# Replacements in a minibinder against a Ppx/GppA phosphatase domain-containing protein

The target was a Ppx/GppA phosphatase domain-containing protein from Betaproteobacteria.

Target sequence: MPVSLDDERLRRDYATRQAETGAPVTVLQIGAEQTRIASGHGPVPDAVLALDIGTRRTAAAHFRHEPPTADELENAIMTVEDALAPARARIVAGSALFCSDAMVRELAQLAGLPDRPAVSLSREAIERLFDRLGRVALGRPAALEGLPARNDLATTLLILREFSHHMDFAAVRI

Starting binder sequence: MLTREERLAEALFAIRLLLFQFRQKIRDIRAEIRYAAEGGDGEEVAALLREMEEEAEKLEAQIREVEEEARQ

Co-folded model of the target and the binder:
Amino acid sequence: MPVSLDDERLRRDYATRQAETGAPVTVLQIGAEQTRIASGHGPVPDAVLALDIGTRRTAAAHFRHEPPTADELENAIMTVEDALAPARARIVAGSALFCSDAMVRELAQLAGLPDRPAVSLSREAIERLFDRLGRVALGRPAALEGLPARNDLATTLLILREFSHHMDFAAVRI
Amino acid sequence: MLTREERLAEALFAIRLLLFQFRQKIRDIRAEIRYAAEGGDGEEVAALLREMEEEAEKLEAQIREVEEEARQ
């Protein structure tokens, strides 16, 4: 079976992070059309998943406004939760979560983390960012919440929040 | 210095935010039950979730009534 360039990149990122950690890891990559996950105990992942949610795909399916309305955000959450359902059993419990996506690093900076290698974005910080998105979706100007009015960033945050919350990760290492 | 209309709008926004957050909690609980249970969630928990959703609907209706009264 041929593998995509995205699948090869995921497996390389996984191998790098597993070698650095010496313990179980999960790597998350939130792409435009798909979200990819690799999770495992050793140098080869135990599971590799490609889910049909992504920053462009999910925004195109649900968001008619920029920033999205609260109703649009709620509908997108349901799609993301449905897509994540089969991933729960494939993720190694207690593994360290990594995500090197540029937009996730942007979210970390918006959460107040320094711009340096090896930062960790806590679930609590993700929840606070998501609360700010909710206020924007209810009509508060994005500038007053310090959030760019971008649907790709909103979708990235949504996917990251749903993943970290439902897969029970205390933080994502960037 | 806020007008009556501005104070009402701020109050309605605050209530809508609480409703949004309440619905998020319901979705989180429903998803966890779905993820954890192979259809074995208790009828008791399902009933509680329905009651919570019904309360959310009542709050939304009350918000609409206040909004309509504000328009005169």
């Amino acid at each position: 079976m041929p593998v995509s360039l995205d699948d090869e990149r995921l497996r390389r990122d996984y191998a790098t992070r597993q070698a650095e950690t010496g313990a179980p890891v999960t790597v998350l990559q939130i792409g435009a059309e798909q979200t990819r996950i690799a999770s495992g105990h050793g140098p080869v992942p135990d599971a590799v998943l490609a889910l049909d949610i992504g920053t462009r795909r999910t925004a195109a399916a649900h968001f008619r406004h920029e920033p999205p309305t609260a109703d649009e955000l709620e509908n997108a959450i349901m799609t993301v939760e449905d897509a994540l359902a089969p991933a729960r059993a494939r993720i190694v419990a207690g593994s360290a979560l990594f995500c090197s996506d540029a937009m996730v690093r942007e979210l970390a900076q918006l959460a107040g983390l320094p711009d340096r290698p090896a930062v960790s974005l806590s679930r609590e910080a993700i929840e606070r960012l998501f609360d700010r998105l909710g206020r924007v979706a209810l009509g508060r100007p994005a500038a007053l919440e310090g959030l760019p009015a971008r649907n790709d960033l909103a979708t990235t945050l949504l996917i990251l929040r749903e993943f970290s919350h439902h897969m029970d990760f205390a933080a994502v290492r960037i | 210095m806020l007008t009556r209309e501005e104070r009402l709008a701020e109050a309605l926004f605050a209530i809508r935010l609480l409703l949004f957050q309440f619905r998020q909690k319901i979705r989180d609980i429903r998803a966890e039950i779905r993820y954890a249970a192979e259809g074995g969630d208790g009828e008791e928990v399902a009933a509680l979730l329905r009651e919570m959703e019904e309360e959310a609907e009542k709050l939304e209706a009350q918000i609409r009534e206040v909004e309509e009264e504000a328009r005169q």

All structures and effects on binding described here were computed, not measured.

Round 1. Arg23Tyr, in the binder's first helix, decreased predicted affinity relative to the starting design and was dropped. Either side chain only grazed the target's Glu74, so the direct contacts explained little. The cost may have lain elsewhere, as binder Phe20 traded target Leu138 for Phe130, and binder Arg27 and Asp28 lost some packing.

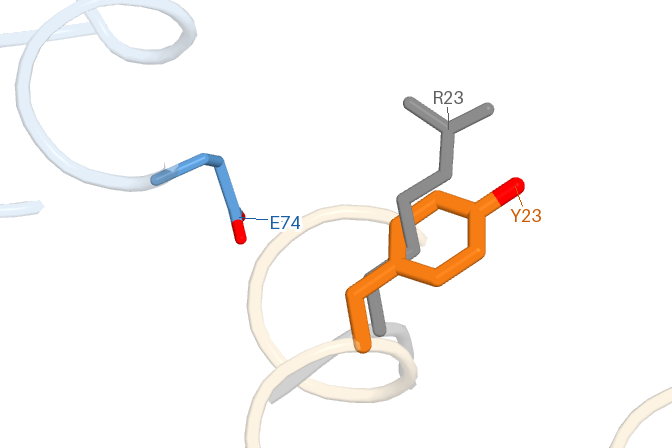
Arg23Tyr beside target Glu74, with the old side chain in gray, the new one in orange and the target in blue. In every panel, a dashed line is a polar contact in that particular model; the text follows the consensus of the predictions, so the two can differ.

Round 2. Leu19Gln, in the same helix, increased predicted affinity and gave the best design so far. Neither residue made steady contact with the target, so the effect was probably indirect. Binder Arg23 and Arg30 gained salt bridges to target Glu74 and Glu81, respectively, perhaps outweighing losses that included the bridge from binder Glu32 to target Arg88.

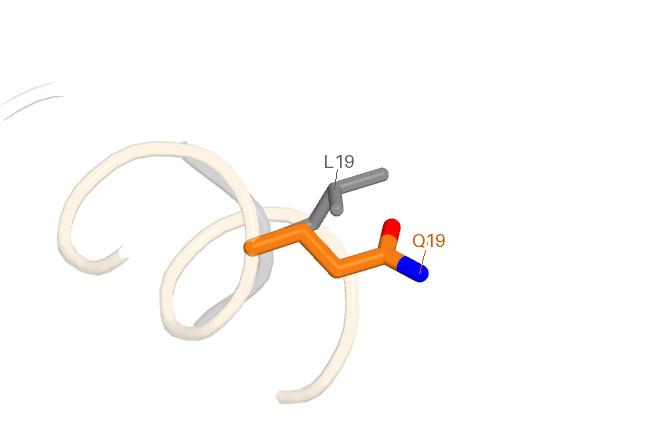
Leu19Gln, with no target residue near enough to draw.

Round 3. With Phe20Arg, predicted affinity decreased against the best design so far, and phenylalanine stayed. Its ring had rested against Ala70, Glu74, Phe130 and Gly134 of the target. Arginine still reached Gly134 and formed a salt bridge with Glu74, but the charge pair apparently could not make up for broad, largely nonpolar packing.

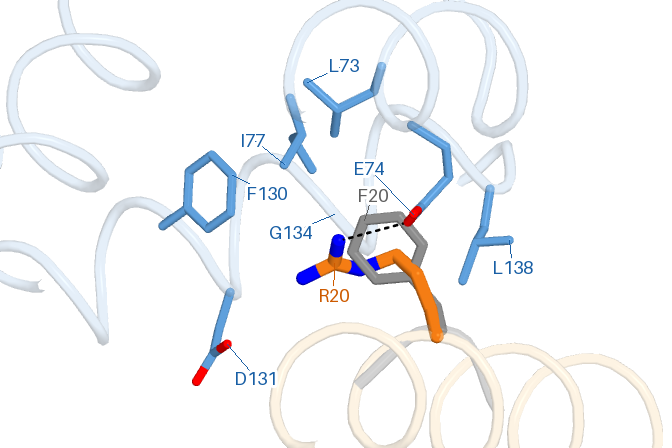
Phe20Arg among target residues including Glu74, Phe130 and Gly134.

Round 4. Arg23Gln and Gln24Met together left predicted affinity about the same and were not kept. Binder position 23 gave up its salt bridge to target Glu74, while methionine extended position 24's packing from target Phe130 to Glu74 and Ile77 as well. Loss and gain may have cancelled, though the pair did not separate them.

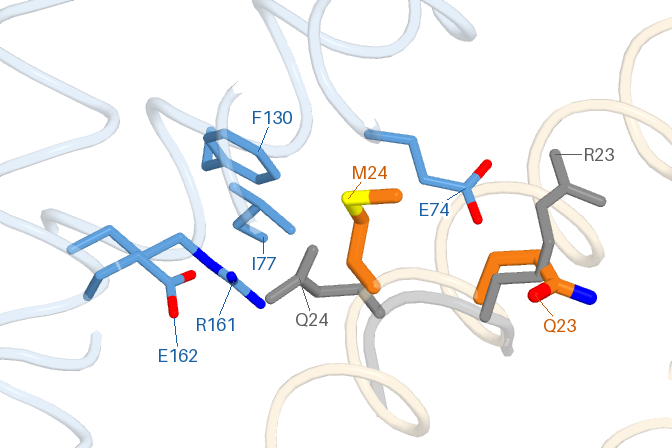
Arg23Gln and Gln24Met near target Glu74, Ile77 and Phe130.

Round 5. Combining Phe20Asn with Arg30Met caused a large decrease in predicted affinity, and both were discarded. The binder could no longer be placed reliably on the target, leaving no new contacts to interpret. The replacements removed both the aromatic ring and the charge that had paired with target Glu81, and either loss could have contributed.

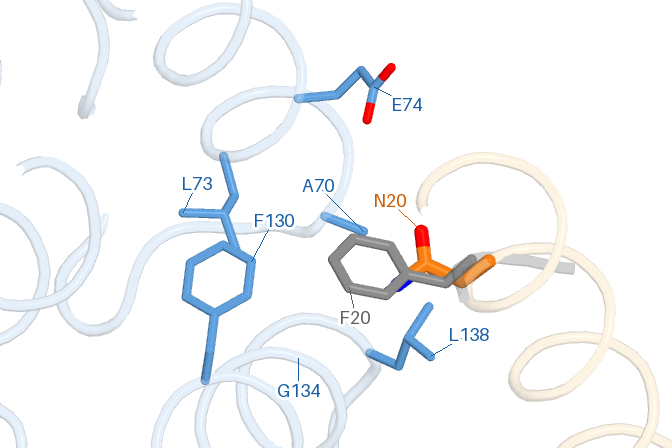
Phe20Asn with target Ala70, Glu74, Phe130 and Gly134.

Round 6. Phe20Ala on its own decreased predicted affinity and was set aside. Alanine's methyl group only brushed target Glu74 and Leu138, and the ring's contacts with Ala70, Phe130 and Gly134 were gone. As in round 3, this suggested that the site needed a broad side chain to cover it.

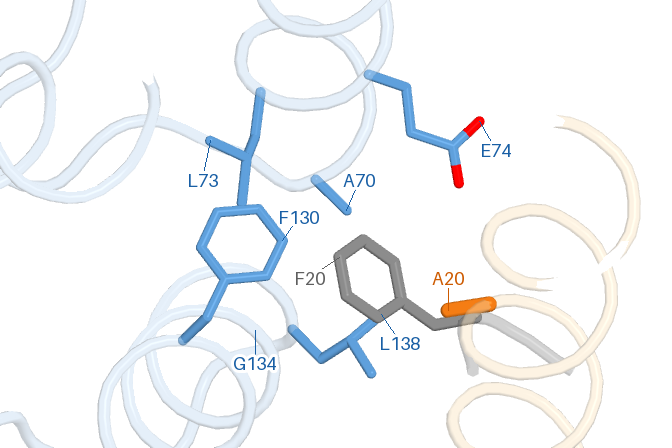
Phe20Ala facing target Ala70, Glu74, Phe130, Gly134 and Leu138.

Round 7. Leu49Glu and Met52Leu, in the binder's second helix, increased predicted affinity, and both were carried forward. Neither position engaged the target steadily before or after. Binder Gln24 gained packing against target Glu74 as binder Arg27 lost it, and binder Arg34 took over from Arg30 in bridging to target Glu81. The helices may have settled differently, but the contacts offered no clear explanation.

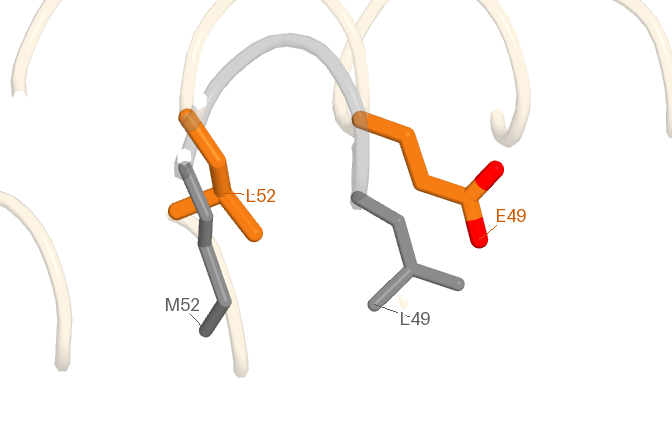
Leu49Glu and Met52Leu, with no target residue close enough to show.

Round 8. After Tyr35Asp, toward the end of the first helix, predicted affinity decreased, so tyrosine was retained. It had lain against target Arg88 and hydrogen-bonded to His166, whereas aspartate offered only a salt bridge to Arg88. Target Glu81 also lost its bridge to binder Arg34 and had binder Asp28 close by, suggesting that more negative charge suited this region poorly.

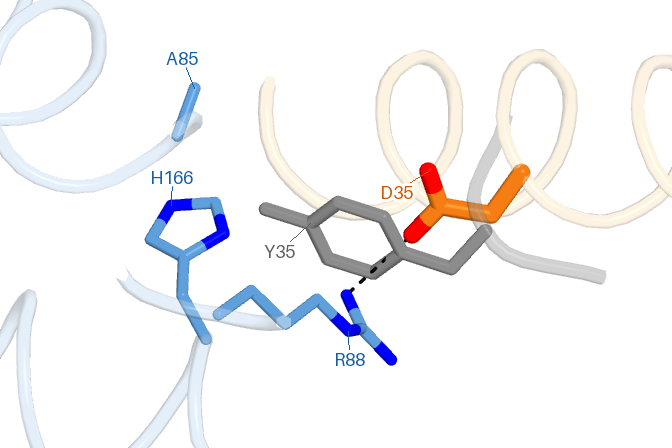
Tyr35Asp beside target Ala85, Arg88 and His166.

Round 9. Phe13Lys with Arg27Tyr decreased predicted affinity sharply, and neither was kept. No dependable bound arrangement emerged. Binder Phe13 had nestled among target Arg135, Leu138 and Arg140, where lysine would probably be repelled, and binder Arg27 had formed salt bridges with target Glu81 and Glu162, which tyrosine could not. The damage could not be assigned to either alone.

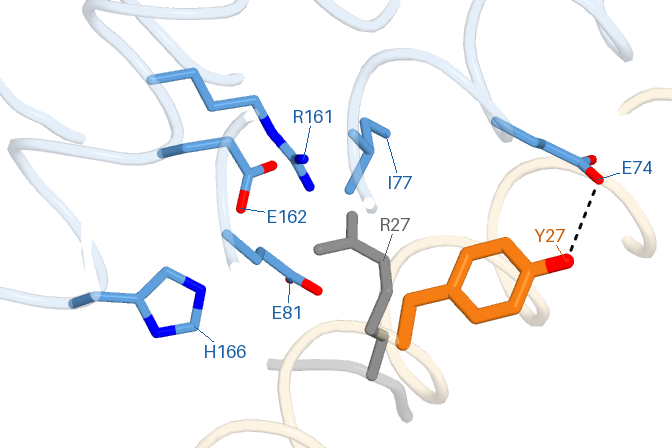
Arg27Tyr with target Ile77, Glu81, Arg161 and Glu162.

Round 10. The single replacement Phe13Asn produced a large decrease in predicted affinity and was rejected. Asparagine made no lasting contact with the target, and binder Arg34 lost its bridge to target Glu81. A short polar side chain seemed unable to substitute for a ring lying against a leucine and the long side chains of arginines.

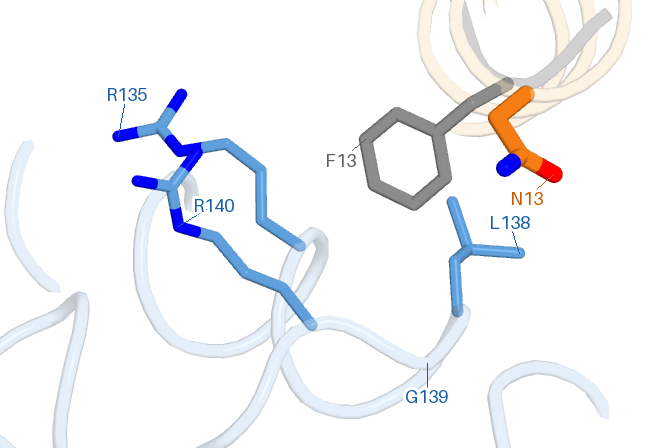
Phe13Asn next to target Arg135, Leu138, Gly139 and Arg140.

Round 11. When Phe13Leu was paired with Ala31Pro, predicted affinity decreased greatly, and the pair was dropped. Leucine still touched target Arg135 and Arg140 but missed Leu138. Proline lost alanine's marginal contacts with target Glu81 and His166 and, lacking a backbone amide hydrogen, may have strained the helix. Binder Gln24 also let go of target Glu74, although binder Glu10 gained a bridge to target Arg140. Either replacement could have been responsible.

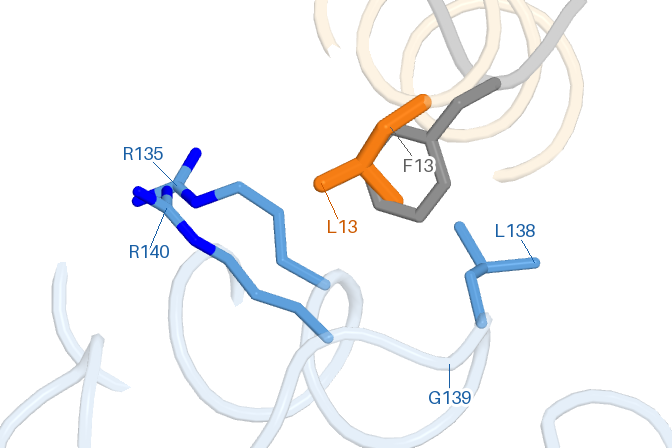
Phe13Leu against target Arg135, Leu138, Gly139 and Arg140.

Round 12. Gln24Arg left predicted affinity essentially unchanged and was not adopted. Glutamine had hydrogen-bonded to target Glu74, while arginine instead formed salt bridges with Glu127 and Asp131 and lay along Phe130 and Arg161. The lost hydrogen bond and repulsion from target Arg161 may have offset those gains.

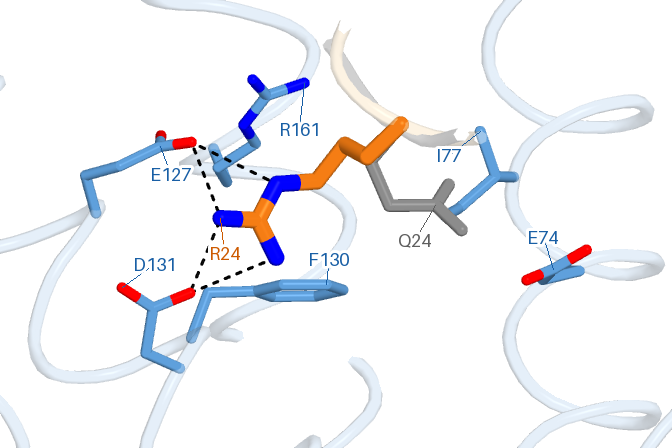
Gln24Arg amid target Glu74, Glu127, Phe130, Asp131 and Arg161.

Round 13. Arg23Trp and Tyr35Phe together brought a steep decrease in predicted affinity and were discarded. Tryptophan merely skimmed target Glu74, where arginine had made a salt bridge. Phenylalanine stayed against target Arg88 but lacked the hydroxyl that had bonded to His166. The bridge from binder Arg34 to target Glu81 also disappeared, so several polar losses plausibly added up.

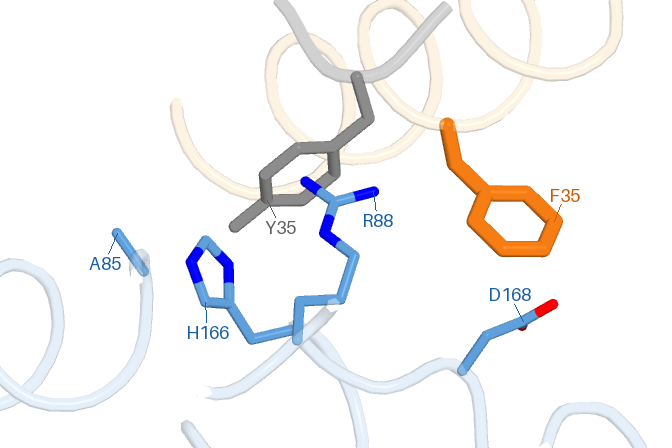
Tyr35Phe near target Ala85, Arg88, His166 and Asp168.

Round 14. With Phe20Tyr, predicted affinity held about level, and the best design so far kept phenylalanine. Tyrosine preserved contact with target Glu74, Gly134 and Leu138, though not Ala70 or Phe130, and binder Gln24 lost its hydrogen bond to target Glu74. Set beside arginine and alanine, this suggested that the aromatic ring was what mattered most.

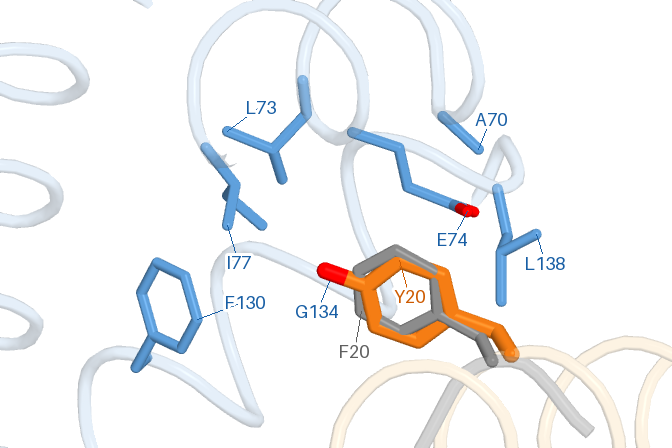
Phe20Tyr with target Ala70, Glu74, Phe130, Gly134 and Leu138.

Round 15. Leu17Phe and Gln21Arg, a turn apart on the first helix, increased predicted affinity and joined the best design so far. Phenylalanine kept leucine's contacts with target Arg135 and Leu138 and spread onto Asp131 and Gly134. Arginine turned glutamine's glancing contact with target Asp131 into a salt bridge. Both looked useful, but neither was tried alone.

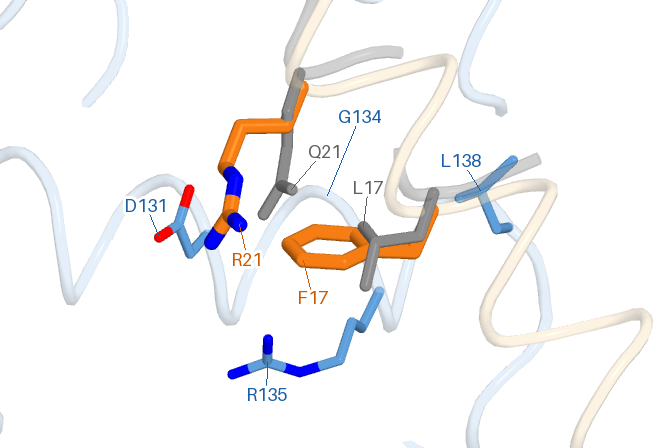
Leu17Phe and Gln21Arg facing target Asp131, Gly134, Arg135 and Leu138.

Round 16. Arg34Ser made no appreciable difference to predicted affinity and was not carried forward. The salt bridge to target Glu81 vanished, as did the hydrogen bond from binder Tyr35 to target His166. Binder Glu32 gained a bridge to target Arg88, which may have compensated.

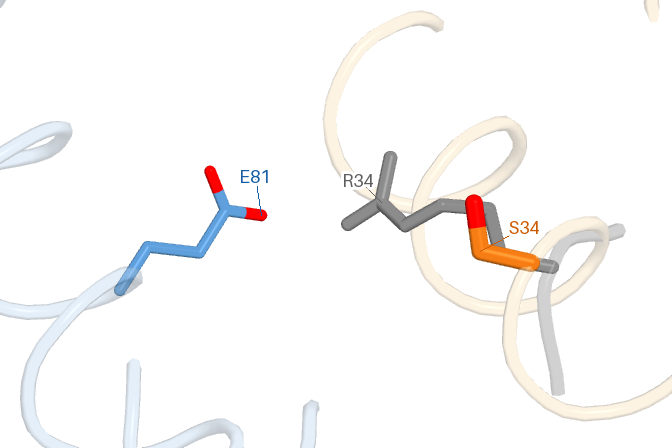
Arg34Ser beside target Glu81.

Round 17. Val45Ala, in the second helix, left predicted affinity much as it was, and valine remained. Neither side chain had a steady partner on the target, consistent with a position outside the interface. New packing between binder Arg16 and target Leu138 brought no evident benefit.

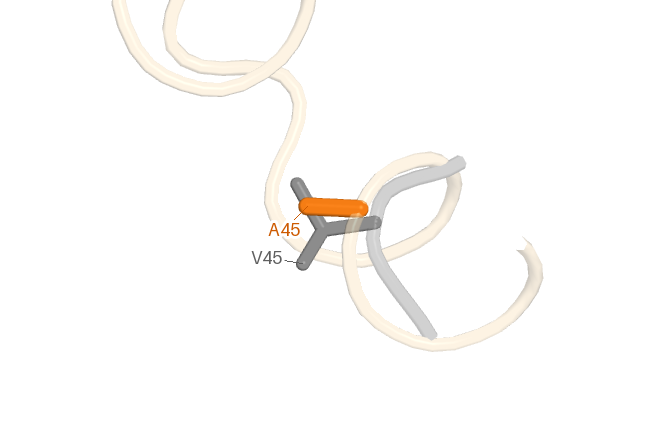
Val45Ala, with no target residue within drawing range.

Round 18. Arg27Glu decreased predicted affinity and was dropped. Arginine had bridged to target Glu74 while leaning on Ile77 and Glu81. Glutamate touched target Met78 and Glu81 but put its negative charge near the latter, as did binder Asp28, and binder Arg34 lost its bridge there. Reversing the charge against this acidic stretch was the likely cause.

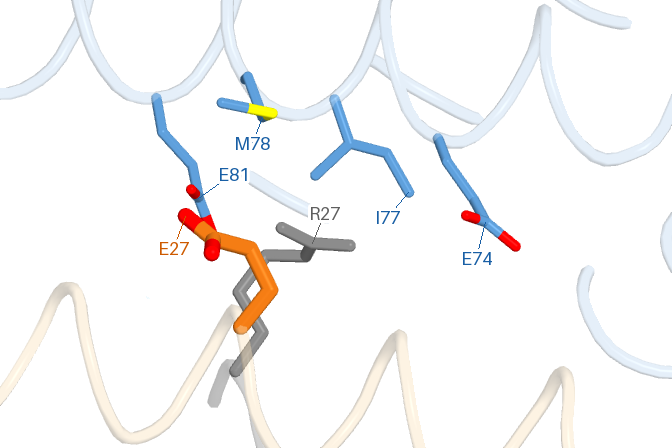
Arg27Glu opposite target Glu74, Ile77, Met78 and Glu81.

The best design overall came from round 15 and carried Leu17Phe, Leu19Gln, Gln21Arg, Leu49Glu and Met52Leu. Its predicted affinity showed a large increase over the start, and its interface was modelled with confidence.

Final binder sequence: MLTREERLAEALFAIRFLQFRFRQKIRDIRAEIRYAAEGGDGEEVAALERELEEEAEKLEAQIREVEEEARQ

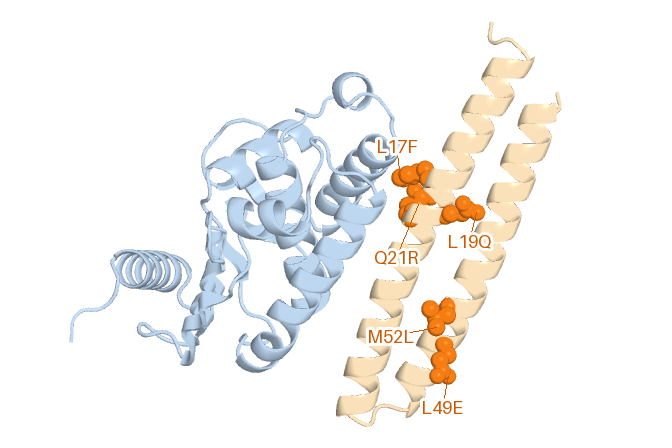
The final complex, with the target in pale blue, the binder in pale orange and the side chains that differ from the start as orange spheres.

The predictions favored a binder whose first helix laid aromatic rings at positions 13, 17 and 20 across the target surface around Gly134, Arg135 and Leu138. Phenylalanine did best at 13, phenylalanine or tyrosine served at 20, and phenylalanine at 17 was favored together with arginine at 21. Beside these rings, they favored positive charge, with binder Arg21 meeting target Asp131 and binder Arg23 and Arg27 meeting target Glu74. Farther along, binder Asp28 paired with target Arg161, though it was never varied, and tyrosine at 35 suited target Arg88 and His166.

Binder positions 24, 34 and 45 tolerated the replacements tried, and changes without direct contact, at 19 and jointly at 49 and 52, increased predicted affinity. The predictions disfavored a short polar residue at 13, a small or charged one at 20, and acidic residues at 27 or 35. Proline within the binding helix also looked worth avoiding, although it was tried only alongside another replacement.